The target is a carboxyltransferase domain-containing protein.

Target sequence: MSVAANSPLLNVIPGAQIQHFYGRSLFQFFNSTWRLDSRADRMGIRLQGDLLKCHLQSMISEGISLGAVQVPADGQPIVLMNDRQTIGGYPRLGTLTPLACSRLAQCKLSDTARFKAIGLLQAQREYRCFLQRFR

Starting binder sequence: DDDAAAIAEIRRYIREFVEARKERDDDDVTYLLRFLRQYARNGPSSVEEFLRFLKLLLEAVLSR

Predicted structure:
């Protein structure tokens, strides 16, 4: 029986700020099933599940990266899907791959998703394989 | 082969990290190591990439 159910498994490239998160929070993020928030219409898609903790509460950030997984002070992760973000700087776990962003954008509100950490070169291989499907 | 040497270094680094924190019953570190073990299975692009990622996370713990 397959353990990869119909809930998509979305690849995430961990960033350097992942070092600021509690170990339990890292484990929880990558081992939980997250429900997509029905209010994901402006800044991104909020993930409902266990609240995450970070040793840093906020950081100044002017950059907006599509697919970034930020964790605000309330602990509820958000995946940025648009570039209209109020500056406030939240710690980031990492960034979804382009394919993962595309898959997430196709999910219905209240669907679920899971996340997997992968390295940069594996993400590049995923992207190349994805492009080959459209040749 | 070259993967065996890097794997041995990873094991030595983890052993030294655990020894440096002996007498500390730290649930958070336990979960961190579980995440790292899961990542190691098929996440990193190379054994060398995993070693760098491991050091990033474990050294952050030691600095706190």
């Amino acid at each position: 029986m397959s353990v990869a159910a119909n809930s998509p498994l979305l690849n995430v490239i961990p960033g350097a700020q992942i070092q600021h998160f509690y170990g339990r929070s890292l484990f929880q993020f990558f081992n939980s099933t997250w429900r997509l928030d029905s209010r994901a219409d402006r800044m991104g898609i909020r993930l409902q599940g266990d609240l995450l903790k970070c040793h840093l509460q906020s950081m100044i950030s002017e950059g907006i990266s599509l697919g970034a997984v930020q964790v605000p002070a309330d602990g509820q992760p958000i995946v940025l899907m648009n570039d209209r973000q109020t500056i406030g700087g939240y710690p980031r776990l990492g960034t979804l791959t382009p394919l993962a962003c595309s898959r997430l954008a196709q999910c219905k509100l209240s669907d679920t998703a899971r996340f997997k950490a992968i390295g940069l070169l594996q993400a590049q291989r995923e992207y190349r394989c994805f492009l080959q499907r459209f040749r | 082969d070259d993967d065996a040497a890097a794997i041995a270094e990873i094991r030595r680094y983890i052993r030294e990290f655990v020894e440096a924190r002996k007498e500390r019953d730290d649930d958070d570190v336990t979960y961190l190591l579980r995440f790292l073990r899961q990542y190691a299975r098929n996440g990193p692009s190379s054994v060398e990439e995993f070693l760098r990622f491991l050091k990033l996370l474990l050294e952050a713990v030691l600095s706190r």

Every structure and binding outcome here is predicted by computation rather than measured.

## Round 1

We begin with the binder changes F35→L/Y39→G/E49→A, which are predicted to destabilize the complex severely. Originally, F35 rests against target L26, F30 and A117, Y39 covers target A117 and I118, and E49 hydrogen-bonds to target L120's backbone. The variant cannot be placed reliably, plausibly because losing two rings leaves a hydrophobic surface poorly covered. We keep the starting design.

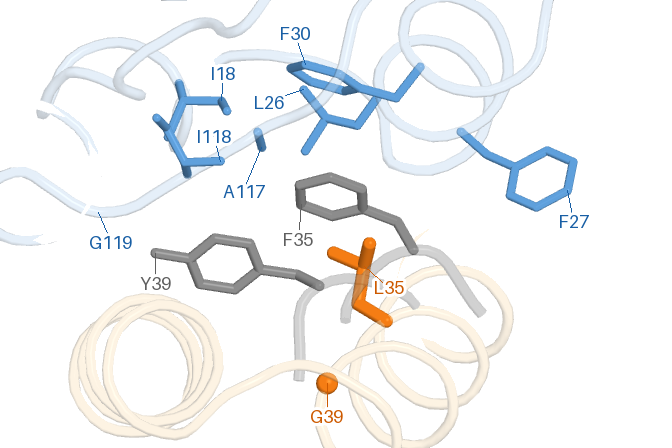
F35→L/Y39→G is overlaid on the earlier pose near target L26, F30, A117 and I118, with old side chains gray, new ones orange and target residues blue. Here and below, any dashes link polar atoms that lie close in one sampled model; only those that persist from model to model count as bonds in the text.

## Round 2

With A6→I/D26→E, predicted stability is essentially unchanged. Neither position, in the binder's first helix and a loop respectively, touches the target steadily before or after. Some contacts shift elsewhere, and we leave both changes behind.

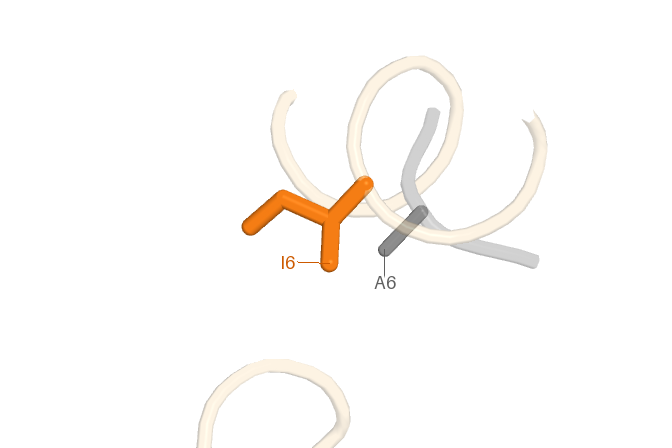
A6→I is shown with no target residue close enough to draw.

## Round 3

Next comes E16→R/Y39→F, predicted to stabilize the complex. Binder position 16 has no steady contact either way. In the second helix, F39 keeps target A117 and I118 and adds P14 and G119, while binder F35 gains target P14 and I18. Shedding the hydroxyl may let the ring settle into this nonpolar patch, though neither change is tested alone. This becomes the best design so far.

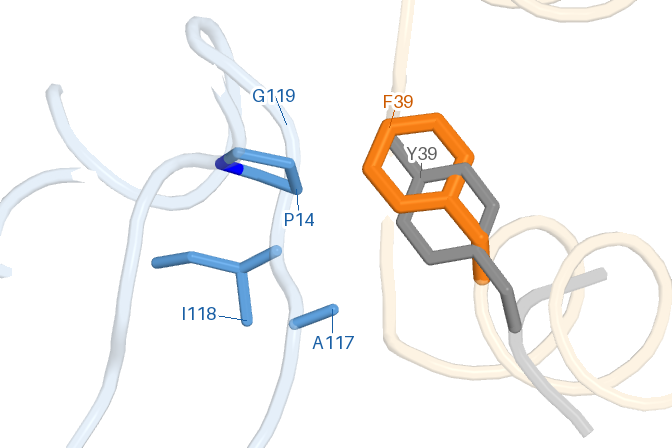
Y39→F is shown beside target P14, A117, I118 and G119.

## Round 4

F35→L/S45→N is predicted to destabilize the complex greatly, and no dependable pose emerges. Binder S45 only grazes the target beforehand, whereas F35 lies against target P14, I18, L26, F30 and A117. Suspicion falls on leucine, also present in round 1, which may be too small to replace the ring.

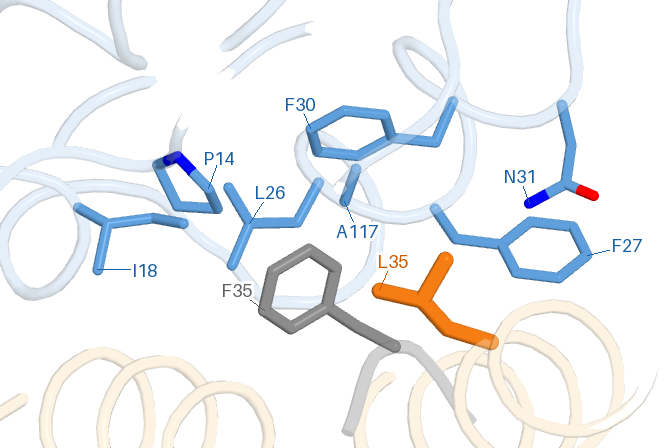
F35→L appears among target P14, I18, L26, F30 and A117.

## Round 5

For Q38→K/R64→K, the prediction is a strongly destabilized complex. Binder K38 preserves the hydrogen bond to target N31 but leaves target F27. At the binder's end, R64 hydrogen-bonds to target H55 and the Q19 backbone, which lysine merely brushes. Arginine's broad guanidinium group may bridge them in a way an amine cannot.

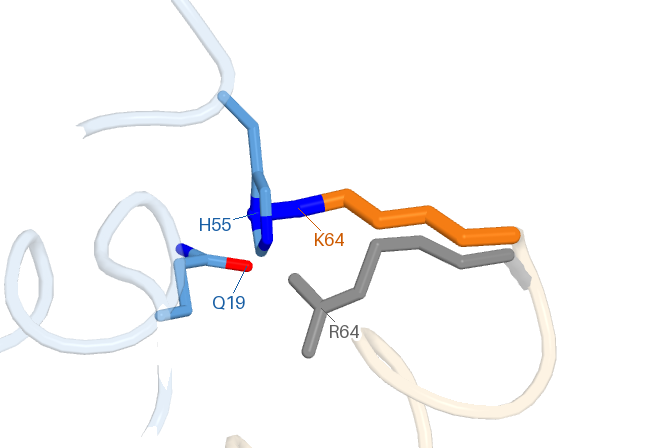
R64→K is shown with target Q19 and H55.

## Round 6

Now take D28→V/Y31→H/R34→K, predicted to destabilize the complex sharply. Along the binder's second helix, D28 hydrogen-bonds to target G23's backbone, Y31 meets target G23, R24 and F27, and R34 also leans on that phenylalanine. The variant has no trustworthy pose. Valine's side chain cannot accept a hydrogen bond, which may contribute.

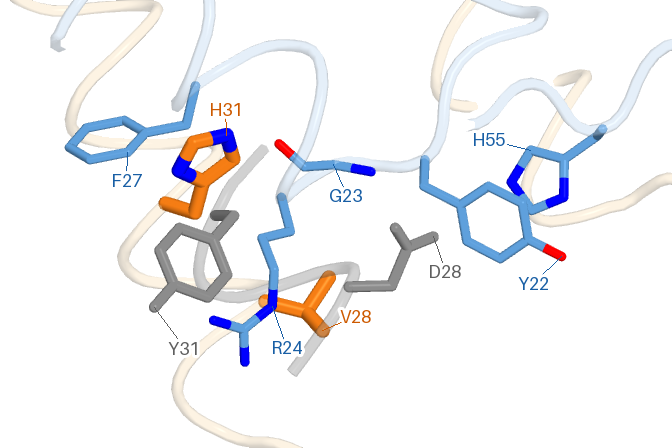
D28→V/Y31→H is overlaid on the earlier pose near target Y22, G23, R24 and F27.

## Round 7

Y31→F/N42→H/R64→E is predicted to destabilize the complex severely, leaving its arrangement uncertain. All three original residues form hydrogen bonds: Y31 with target R24, N42 with target A117's backbone, and R64 with target Q19 and H55. Disrupting these could explain the result, but we cannot apportion the blame.

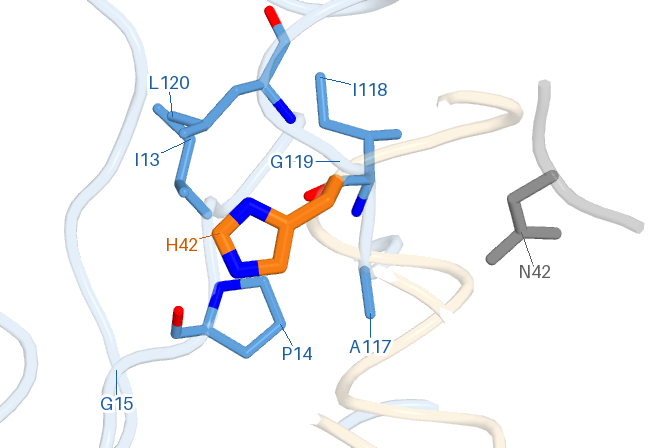
N42→H is overlaid on the earlier pose near target P14, A117, I118 and G119.

## Round 8

S45→I/L57→I makes little difference to predicted stability. Binder position 45 still only skims target G119 and L121. In the third helix, I57 retains target I18 while losing Q19, suggesting that a similar hydrophobic residue is tolerated. Neither change is kept.

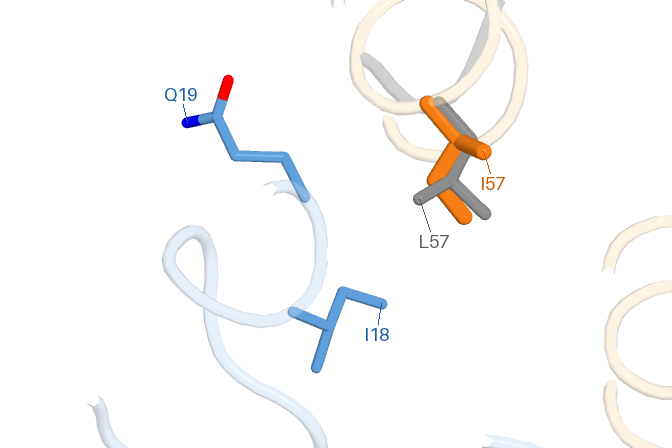
L57→I is shown beside target I18 and Q19.

## Round 9

After R34→Q/F53→Y, the complex is predicted to be about as stable as before. Glutamine maintains the contact with target F27. Tyrosine stays against target P14 and I18 and adds a hydrogen bond to the P14 backbone, without evident net benefit. We stay with the round 3 design.

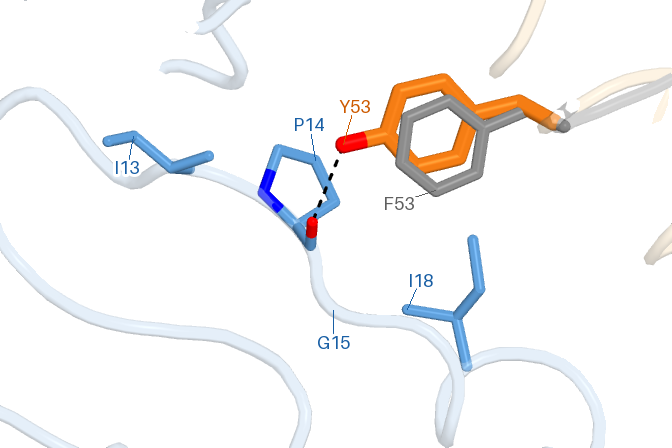
F53→Y appears with target I13, P14, G15 and I18.

## Round 10

A large destabilization is predicted for D27→A/D28→T/F53→V. Beforehand, D27 forms a salt bridge with target R24, D28 bonds to target G23's backbone, and F53 covers target P14 and I18. Removing both carboxylates and a ring probably costs polar and hydrophobic anchoring, though there is no reliable pose to inspect.

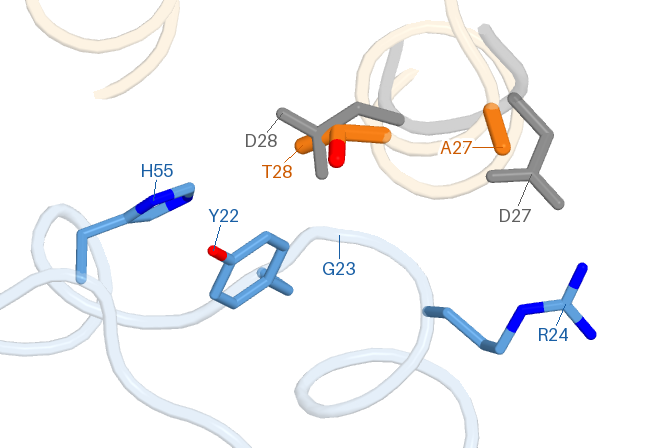
D27→A/D28→T is overlaid on the earlier pose near target Y22, G23, R24 and H55.

## Round 11

Q38→N/N42→E/R64→I is predicted to destabilize the complex. The old hydrogen bonds to target N31, A117, Q19 and H55 give way to glancing contacts. Asparagine may be too short at position 38, and isoleucine has no polar group. Binder R21 gains bonds to the target backbone, apparently too little to compensate.

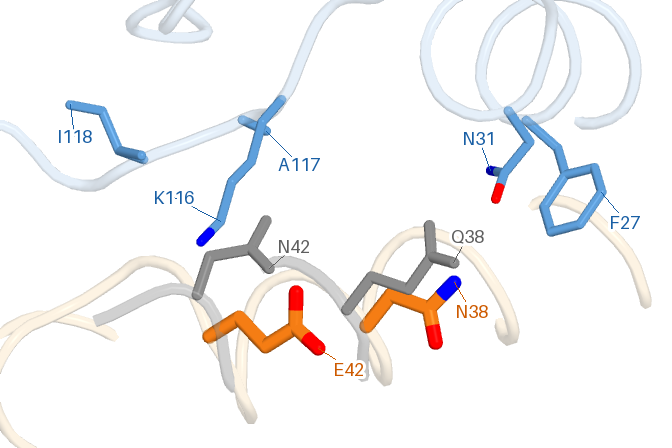
Q38→N/N42→E is shown near target F27, N31, K116 and A117.

## Round 12

With Y31→D/L32→Y/P44→G, predicted stability holds roughly level. Binder D31 gives up target F27, while Y32 adds hydrogen bonds to the backbone of target Q19 and F21. G44 bonds to the backbone of target L120, L121 and Q122, where proline bonds only to Q122. Gains and losses may cancel, and the variant is set aside.

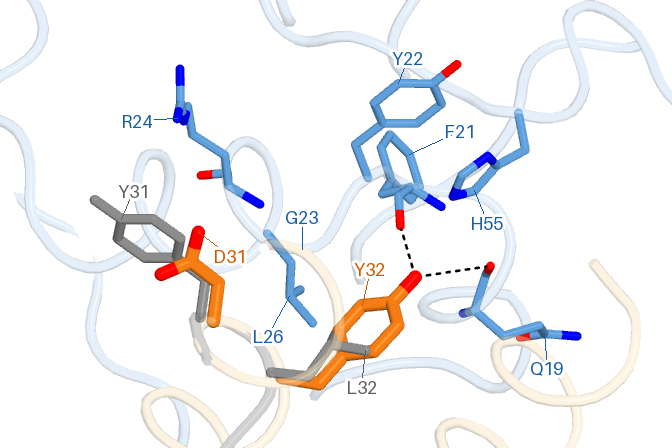
Y31→D/L32→Y appears beside target Q19, F21, G23, R24 and L26.

## Round 13

L57→D/A60→S/R64→L is predicted to destabilize the complex greatly. Binder position 57 loses target I18, position 60 loses target Q19, and position 64 has no steady partner left. The pose shifts. A charge beside hydrophobic I18 and the loss of arginine's hydrogen bonds are both plausible causes.

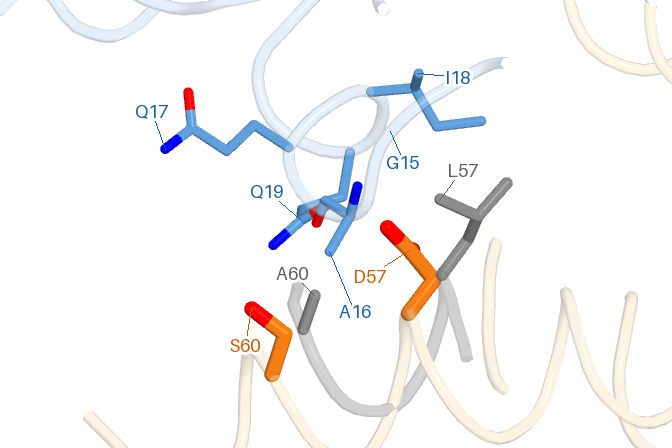
L57→D/A60→S is shown near target A16, I18 and Q19, with the old binder overlaid on the new pose.

## Round 14

For F39→L/S46→R/E49→R, we get a predicted destabilization. Leucine holds target A117 and I118 but misses P14 and G119. Neither arginine engages steadily, so binder E49's bond to target L120 disappears, and the pose moves. This patch seems to prefer the larger ring, the glutamate, or both.

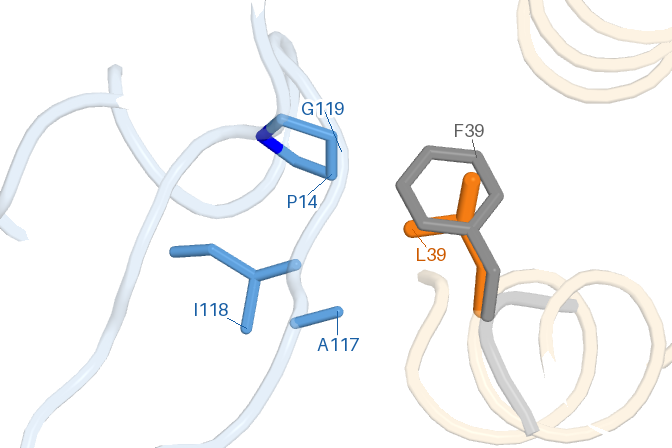
F39→L is shown with target P14, A117, I118 and G119.

## Round 15

D28→E/P44→G/L56→M is predicted to stabilize the complex. The longer E28 keeps its bond to target G23 and adds target Y22 and a bond to the R24 backbone. Flexible G44, which has the backbone NH that proline lacks, bonds with target L120 through Q122, and binder G43 bonds with target G119. M56 adds target I18 to A16 and Q19. Any of these may help, and all three changes enter the best design so far.

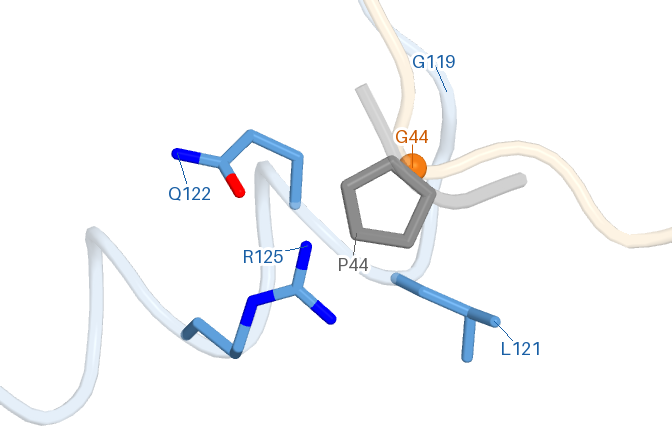
P44→G appears beside target G119, L121, Q122 and R125.

## Round 16

L32→E/M56→R is predicted to destabilize the updated complex. Binder E32 scarcely reaches target G23, where leucine rests, and R56 keeps target A16 and Q19 but loses I18. Charged side chains seem less suited to these contacts than nonpolar ones.

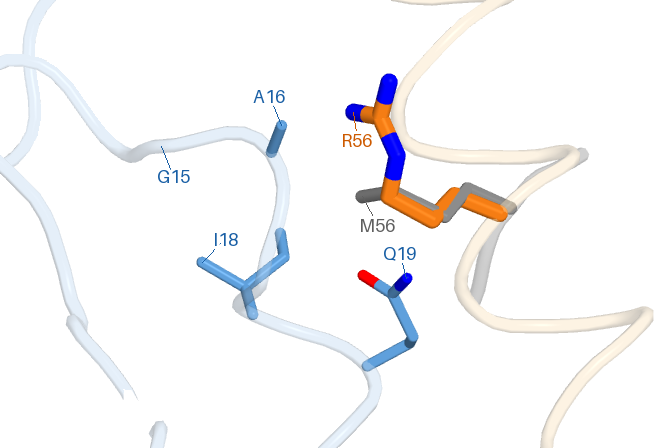
M56→R is shown near target G15, A16, I18 and Q19.

## Round 17

With R34→I/G43→Y, the prediction is a destabilized complex. Isoleucine still touches target F27. In the binder's loop, however, position 43 loses its backbone bond to target G119, and G44 loses its bond to target L120. Tyrosine may prevent a loop shape that glycine allows.

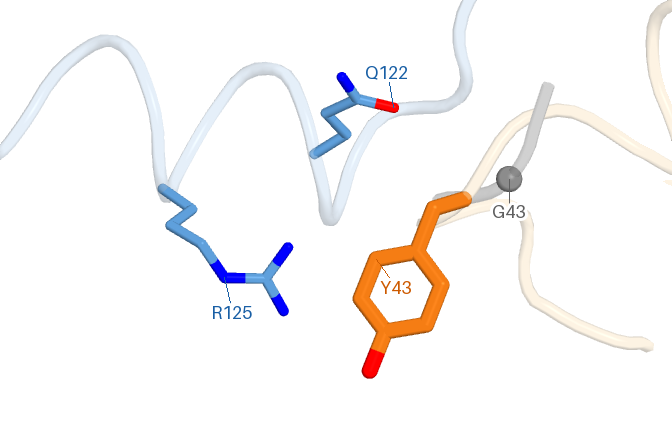
G43→Y appears with target Q122 and R125.

## Round 18

E28→Y/F39→E is predicted to destabilize the complex severely, and the binder cannot be positioned with confidence. The carboxylate that bonds to target G23 and R24 becomes a ring, while the ring against target P14, A117 and I118 becomes a carboxylate. Both sites probably receive unsuitable chemistry.

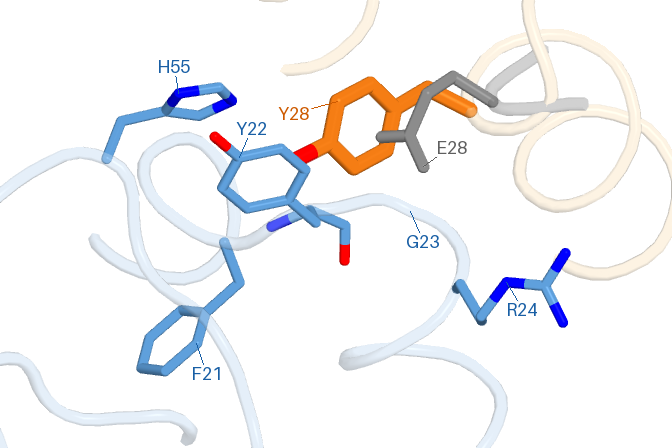
E28→Y is overlaid on the earlier pose near target Y22, G23, R24 and H55.

## What the target wants

The best design overall comes from round 15 and carries E16→R/D28→E/Y39→F/P44→G/L56→M. Its interface is confidently modelled, and its complex is predicted to be far more stable than the starting one.

Final sequence: DDDAAAIAEIRRYIRRFVEARKERDDDEVTYLLRFLRQFARNGGSSVEEFLRFLKMLLEAVLSR

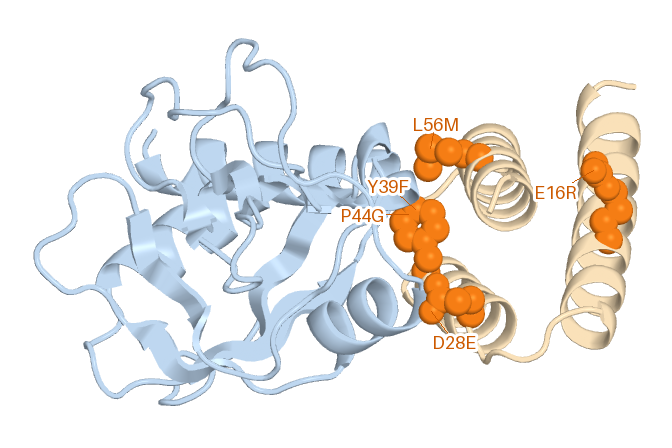
The final complex shows the target in pale blue and the binder in pale orange, with changed side chains as orange spheres.

Remember that changes always come in groups, so preferences at single positions are inferences. The predictions favor a hydrophobic center, with binder F35 and F39 and a ring at 53 covering target P14, I18, L26, F30, A117 and I118, supported by nonpolar residues at binder 56 and 57.

Around it, they favor polar anchors: acidic binder residues at 27 and 28 for target G23 and R24, Q38 for target N31, N42 and E49 for the backbone of target A117 and L120, and R64 for target Q19 and H55. Glycines at binder 43 and 44 appear to let the loop pair with the target backbone from G119 to Q122.

Binder positions 34 and 45 look more forgiving. The predictions argue against shrinking the central rings, putting charges on hydrophobic contacts, crowding position 43, or replacing R64, even with lysine.